Scientist: This site on an EGF-like domain-containing protein from Ancylostoma ceylanicum poses a mixed chemical problem: it is mostly loops, with greasy side chains lying among basic residues and exposed backbone. How does a 63-residue helical minibinder satisfy both kinds of surface?

The target is: MYIVGLKDKCKKEKRIECKNGGFPHPRRCETECICPGGYGGKRCDEPANNGERLNATANPQVLQAKVDKFDRKGSLGQYANRTYWIESPAHTVIEIEVAVESFFMDTNGCAKAAVEIKTNKNQTLTGYRFCSHGDRGIKLTSHSNLVPIIVYNRDPSIEFEVKITYHYVSENAQGQE

The starting binder is: MSKSFMKRVAKYVDNNIQPVTKSEAVFQGLKQLYKEGDPDDDDLIELYDVSEDEYDEWVKENQ

Here is the predicted structure of the unmutated complex.
Amino acid sequence: MYIVGLKDKCKKEKRIECKNGGFPHPRRCETECICPGGYGGKRCDEPANNGERLNATANPQVLQAKVDKFDRKGSLGQYANRTYWIESPAHTVIEIEVAVESFFMDTNGCAKAAVEIKTNKNQTLTGYRFCSHGDRGIKLTSHSNLVPIIVYNRDPSIEFEVKITYHYVSENAQGQE
Amino acid sequence: MSKSFMKRVAKYVDNNIQPVTKSEAVFQGLKQLYKEGDPDDDDLIELYDVSEDEYDEWVKENQ
């Protein structure tokens, strides 16, 4: 007979090391992490949702990302999402320009559809979210050589589309000056 | 009841932007729970046992 609440050592049995601030699962602590947004894999060291890895260069490159009603797996109202990791060499940072291309108006903190761009040093924080057609020409600079990008949509009446232009620049402290 | 449980999770994330997956909602709840103190096993289990249906209902209510 199994009784919920019996003393179990799962919380104390943190067997797996979770990256990027992830938490081991309290019951499956040897094999599963709960990850911050945009992160996945057993140790939170891979893109979420089998997301795509993109390598920045010093020249501008373009990501054209779209999530529409046909990307949802379940019932209407559920979020569909796509994840991208923009990566660059060590000692560089990534400059990003955002242009929301969909005609969409969401006044409730981008609750329905948006692009989330995680440029903060602390990757456990929610990134900057842009969901308005007026969000064009927005420029961001990362604090590392990795930027997770999450594009999401739960609104069956729209196709959410965003253009991300990106490239890297040196963050080397120029110690040889 | 599942509604009461989802209100507990939403309490932990009400200062944050809407999570877009169940896993993200649980993550934000855990982060806040540890920030507030030293959670016991019962607190952790209740957060981890959130179902996809419970998350979806919360999303609908949190327009």

Colleague: All structures and outcomes here are computed, and none has been checked by experiment. At the start, the binder's second helix lies against the target's Phe23, Ile34 and Thr124, while the preceding loop reaches the target's Tyr79 and Arg129.

Scientist: What does S51M do, in the binder's third helix?

Colleague: It scores far above the start and becomes the current lead. Neither serine nor methionine keeps a steady contact with the target, but the binder shifts, and its Asp41 and Asp42 form salt bridges with the target's Arg15 and Lys9. Any benefit therefore seems indirect.

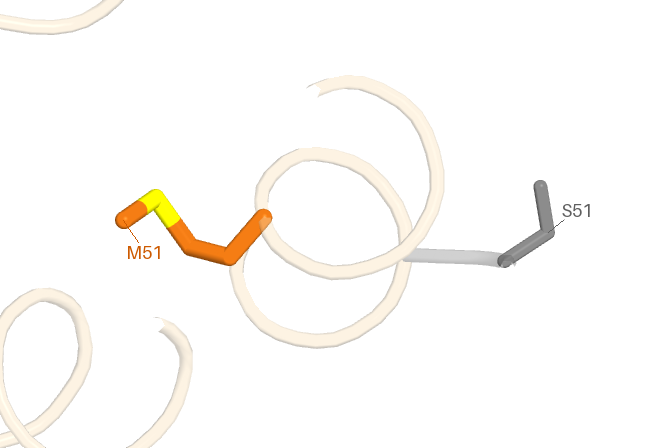
S51M, with the old binder laid onto the new pose and no target residue near enough to draw; close-ups show old side chains gray, new ones orange and target residues blue. In every panel, a dashed line is a polar contact in that particular model; the text goes by what most predictions agree on, which may be fewer bonds.

Scientist: And F27K, in the second helix?

Colleague: The modelled interface deteriorates sharply. The binder's Phe27 nestles against the target's Gly21, Phe23, Ile34, Cys35, Pro36 and Thr124, whereas the lysine version finds no reliable placement. Burying a charge in that largely nonpolar patch is probably too costly.

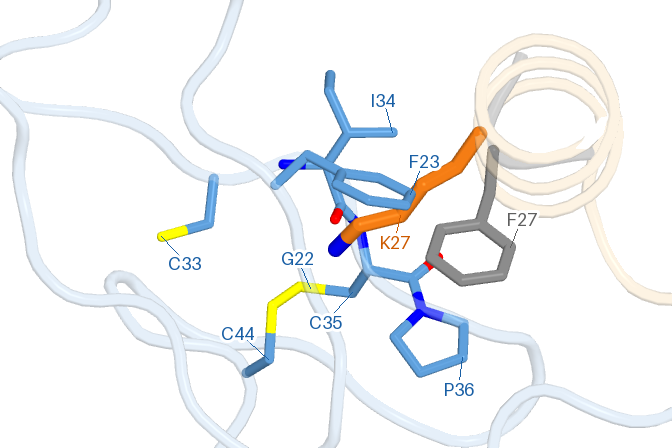
F27K, laid onto the earlier pose, near the target's Phe23, Ile34 and Pro36.

Scientist: What about L44F, in the third helix?

Colleague: It scores about level, so leucine stays. The ring keeps leucine's contact with the target's Pro26 and adds Phe23, but the binder's Lys31 loses contacts with the target's Phe23 and Thr124. Gains and losses may cancel.

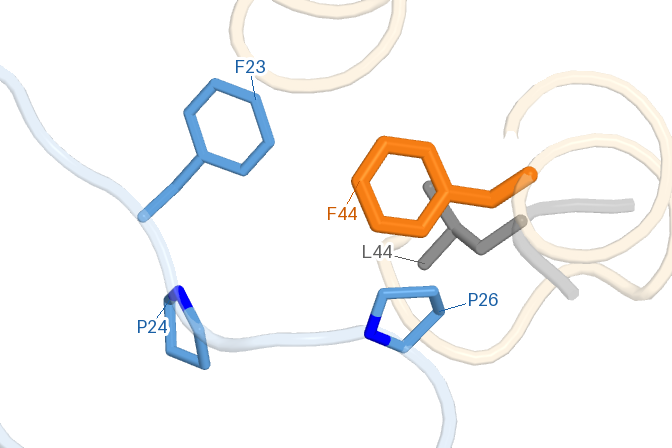
L44F beside the target's Phe23, Pro24 and Pro26.

Scientist: How does Y48R fare, one turn along?

Colleague: That candidate is far less likely to bind, by the model. The binder's Tyr48 hydrogen-bonds to the target's His25 and rests against both His25 and Pro26. With arginine, the docking becomes uncertain. Presumably a flexible cation is a poor substitute for the ring, especially near the target's Arg27.

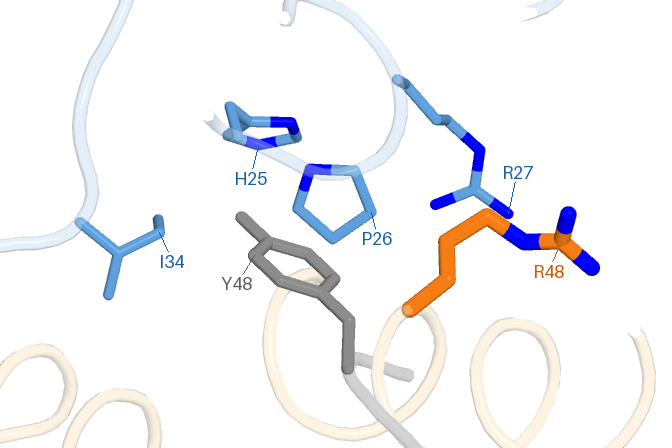
Y48R, laid onto the earlier pose, near the target's His25, Pro26 and Arg27.

Scientist: What happens with Q63E, at the binder's C-terminus?

Colleague: The prediction hardly moves, and the swap is not kept. Glutamine leans on the target's Leu76, while glutamate only grazes the target's Arg72 and Arg154. Opposite charges meeting so loosely may add little.

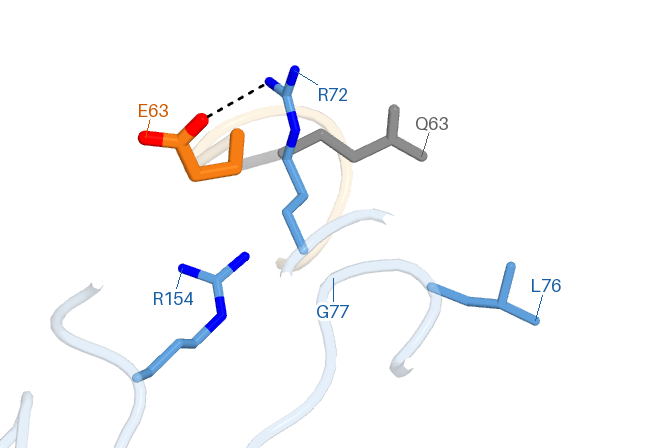
Q63E among the target's Arg72, Leu76 and Arg154.

Scientist: And D41Y, in the third helix?

Colleague: It is expected to hurt badly. Tyrosine trades the salt bridge to the target's Arg15 for packing against the target's Cys10 and Pro26. The binder also moves, pulling its Gln18 off the target's Tyr79, so the disturbance seems to extend beyond one charge pair.

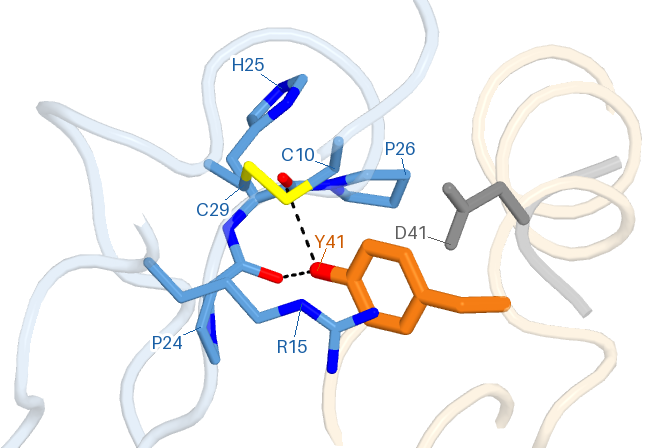
D41Y near the target's Cys10, Arg15 and Pro26.

Scientist: What does F27D give?

Colleague: A score far below the current lead. Phenylalanine's packing around the target's Phe23, Ile34 and Pro36 gives way to no dependable arrangement. Since both charges fare badly here, the likely problem is placing charge itself against a greasy patch.

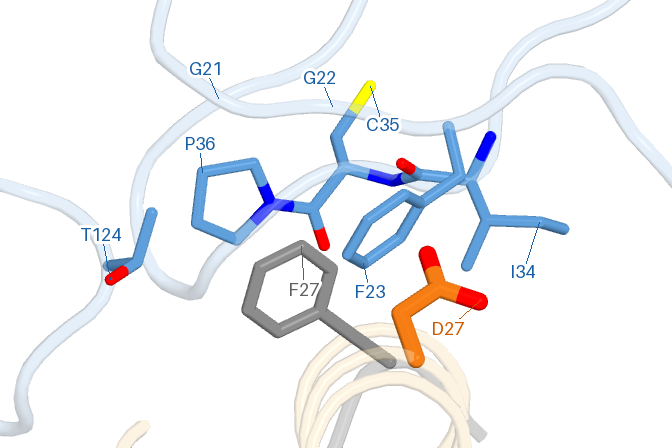
F27D, laid onto the earlier pose, near the target's Phe23, Ile34 and Pro36.

Scientist: How about I17V+T21S+V26I, spanning the first two helices and their connecting loop?

Colleague: The modelled interface improves, making this the current lead. Valine at 17 meets the target's Thr126 as isoleucine does, and isoleucine at 26 retains valine's contact with the target's Ile34. Serine at 21 drops a faint touch on the target's Asn81. These contacts don't explain the gain, and no single swap can be credited.

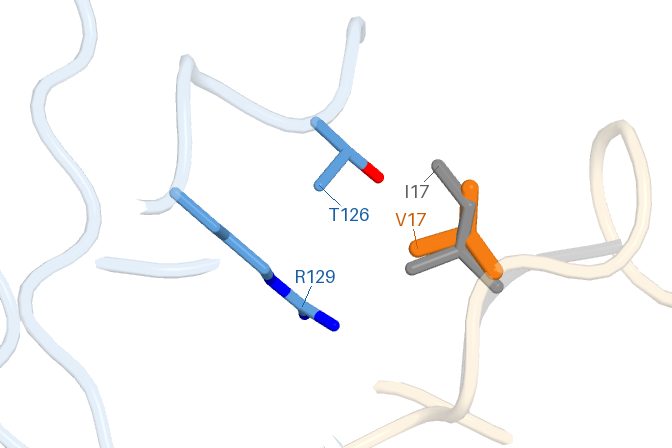
I17V beside the target's Thr126 and Arg129.

Scientist: What of S23M, early in the second helix?

Colleague: By the model, binding becomes much less likely. Serine just brushes the target's Ile34 and Cys35, and methionine finds no lasting partner. The binder shifts, and its Lys31 loses contacts with the target's Thr124. Perhaps the longer side chain cannot fit the original arrangement.

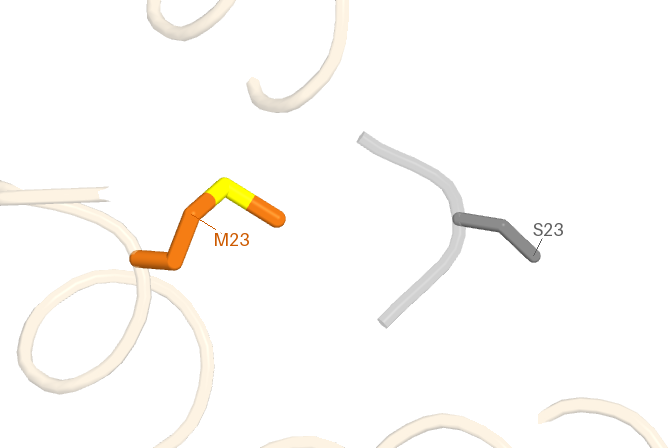
S23M, with the old binder laid onto the new pose and no target residue near enough to draw.

Scientist: And F27M?

Colleague: It scores much the same, and phenylalanine stays. Methionine still covers the target's Phe23, Ile34, Cys35 and Pro36, though not Thr124, which suggests that nonpolar bulk matters more here than aromaticity. The binder's Asp41 also loses its salt bridge, so that pairing may be dispensable.

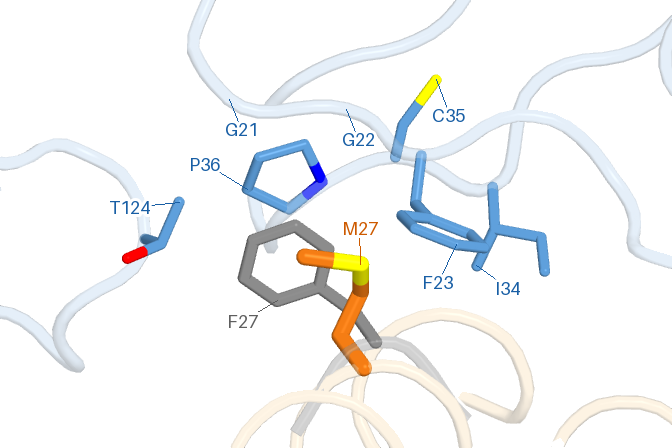
F27M against the target's Phe23, Ile34, Cys35 and Pro36.

Scientist: What comes of F27Y+K31L+V59I?

Colleague: Together they are expected to hurt. Tyrosine preserves the packing at 27 and adds a hydrogen bond to the backbone of the target's Gly21. Leucine keeps lysine's contact with the target's Phe23 but cannot replace its hydrogen bonds to Thr124. In the third helix, position 59 moves from the target's Gln78 to Tyr79 and Arg154, both of which the binder's Trp58 loses. The blame can't be apportioned.

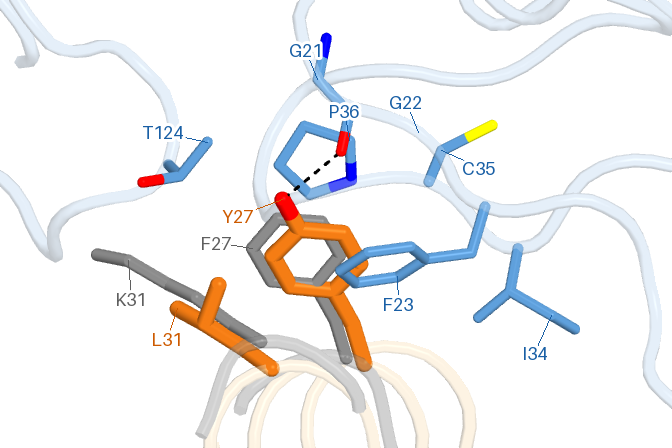
F27Y+K31L near the target's Gly21, Phe23 and Thr124.

Scientist: What does D40T do, in the loop before the third helix?

Colleague: It scores above the current lead and takes its place. Neither residue holds a steady contact with the target, although the binder's distant Asn62 now rests on the target's Arg154. The contacts leave the reason unclear.

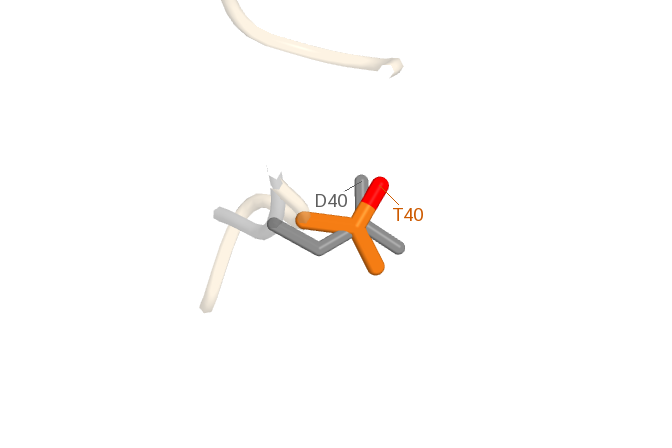
D40T, with no target residue near enough to draw.

Scientist: And Q18N+E24P+D49N?

Colleague: The modelled interface deteriorates severely, with no trustworthy placement. In the current lead, Gln18 makes a backbone hydrogen bond to the target's Arg129, Glu24 lies against the target's Gly37, and Asp49 pairs with the target's Arg27. Proline could disturb the second helix, and asparagine at 49 removes a charge, but neither effect is isolated.

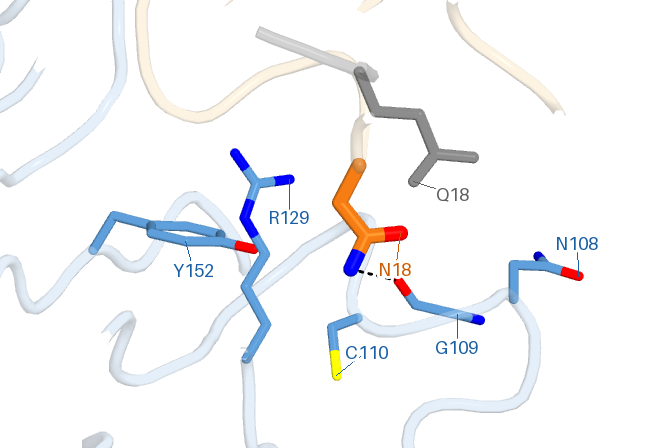
Q18N near the target's Asn108, Arg129 and Tyr152.

Scientist: What about K31W, in the second helix?

Colleague: It scores far below the current lead. Tryptophan still touches the target's Phe23 and Thr124, but lacks lysine's hydrogen bonds to the threonine's side chain and backbone. The binder's Val17 and Val20 also lose backbone bonds to the target's Arg129 and Asn81. A slender chain with a polar tip seems to fit better than a bulky ring.

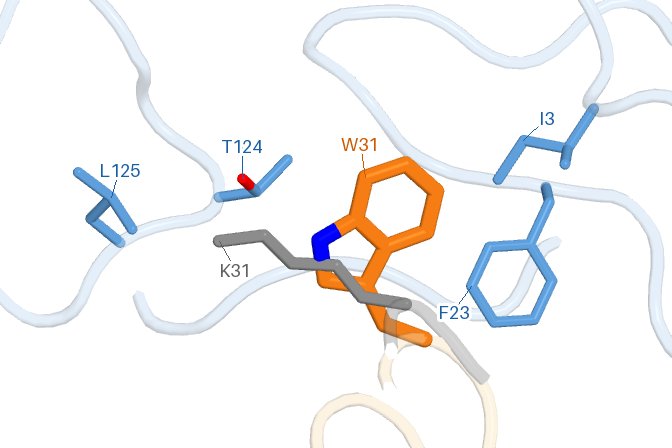
K31W beside the target's Phe23, Thr124 and Leu125.

Scientist: How does V20Y+E24Q+K31S turn out?

Colleague: This candidate is less likely to bind, by the model. Tyrosine at 20 adds the target's Ile150 to valine's partners, Tyr79 and Tyr152, but loses the backbone bond to Asn81. Glutamine at 24 leaves the target's Gly37, and serine at 31 no longer reaches the target's Thr124. Lost hydrogen bonds may outweigh added packing, though the swaps can't be separated.

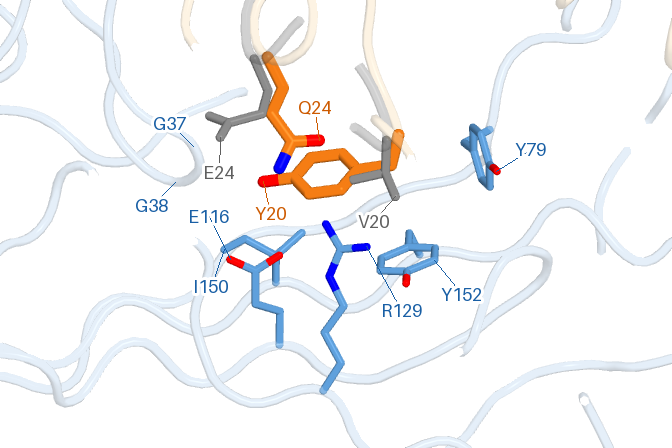
V20Y+E24Q near the target's Gly37, Tyr79, Ile150 and Tyr152.

Scientist: And I26T+L30R+I45K?

Colleague: The combination is expected to hurt greatly. Threonine at 26 scarcely reaches the target's Ile34, and arginine at 30 loses that contact while keeping the target's Phe23. Lysine at 45 stays against the target's Pro26 and Arg27, bringing like charges together, and the binder shifts. Making this nonpolar face polar is a plausible collective cause.

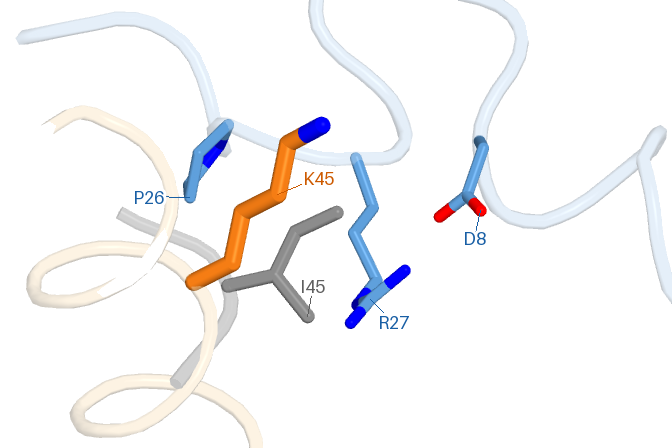
I45K near the target's Asp8, Pro26 and Arg27.

Scientist: What does P19M do, in the loop after the first helix?

Colleague: It falls far below the current lead. Both side chains merely skim the target's Tyr79, yet the binder's Val17 loses its backbone bond to the target's Arg129, and the binder's Val59 and Asn62 lose contacts too. Proline's rigidity may hold this loop in shape.

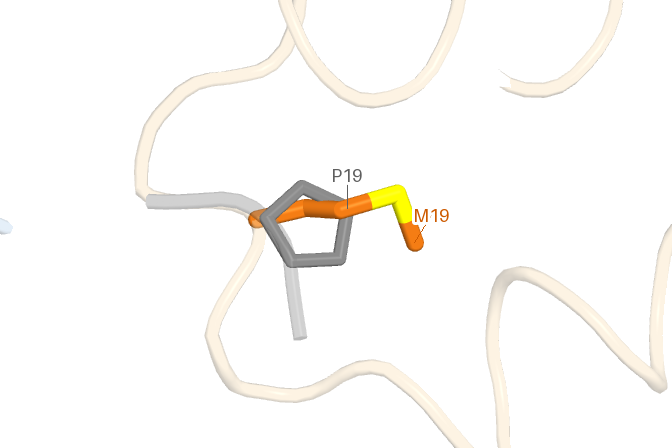
P19M, with no target residue near enough to draw.

Scientist: Which design comes out best overall?

Colleague: The one carrying I17V+T21S+V26I+D40T+S51M, which scores far above the start and has a confidently predicted interface.

Its sequence is: MSKSFMKRVAKYVDNNVQPVSKSEAIFQGLKQLYKEGDPTDDDLIELYDVMEDEYDEWVKENQ

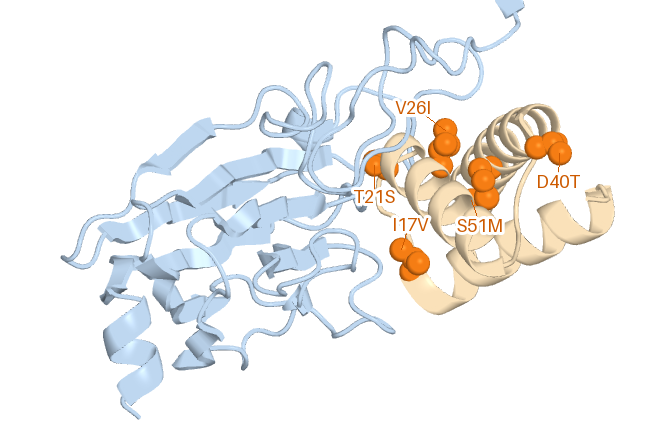
The whole final complex, with the target pale blue, the binder pale orange and side chains that differ from the start as orange spheres.

Scientist: So what does this target want from a binder?

Colleague: The predictions favor a nonpolar center with polar partners around it. Binder position 27 needs a large hydrophobic side chain, such as phenylalanine or methionine, over the target's Phe23, Ile34 and Pro36, probably supported by nonpolar residues at 26 and 30. Lysine at 31 suits the target's Thr124, and tyrosine at 48 suits the target's His25 and Pro26.

The binder's Asp41, Asp42 and Asp49 meet the target's Arg15, Lys9 and Arg27, though their individual worth is uncertain. Its residues 17 to 20 make backbone bonds to the target's Arg129 and Asn81, apparently helped by proline at 19. Methionine at 51 and threonine at 40 are favored without steady target contact. By the model, the things to avoid are charge at 27, arginine at 48, a bulky ring at 31 or 41, and a long side chain like methionine at 19 or 23.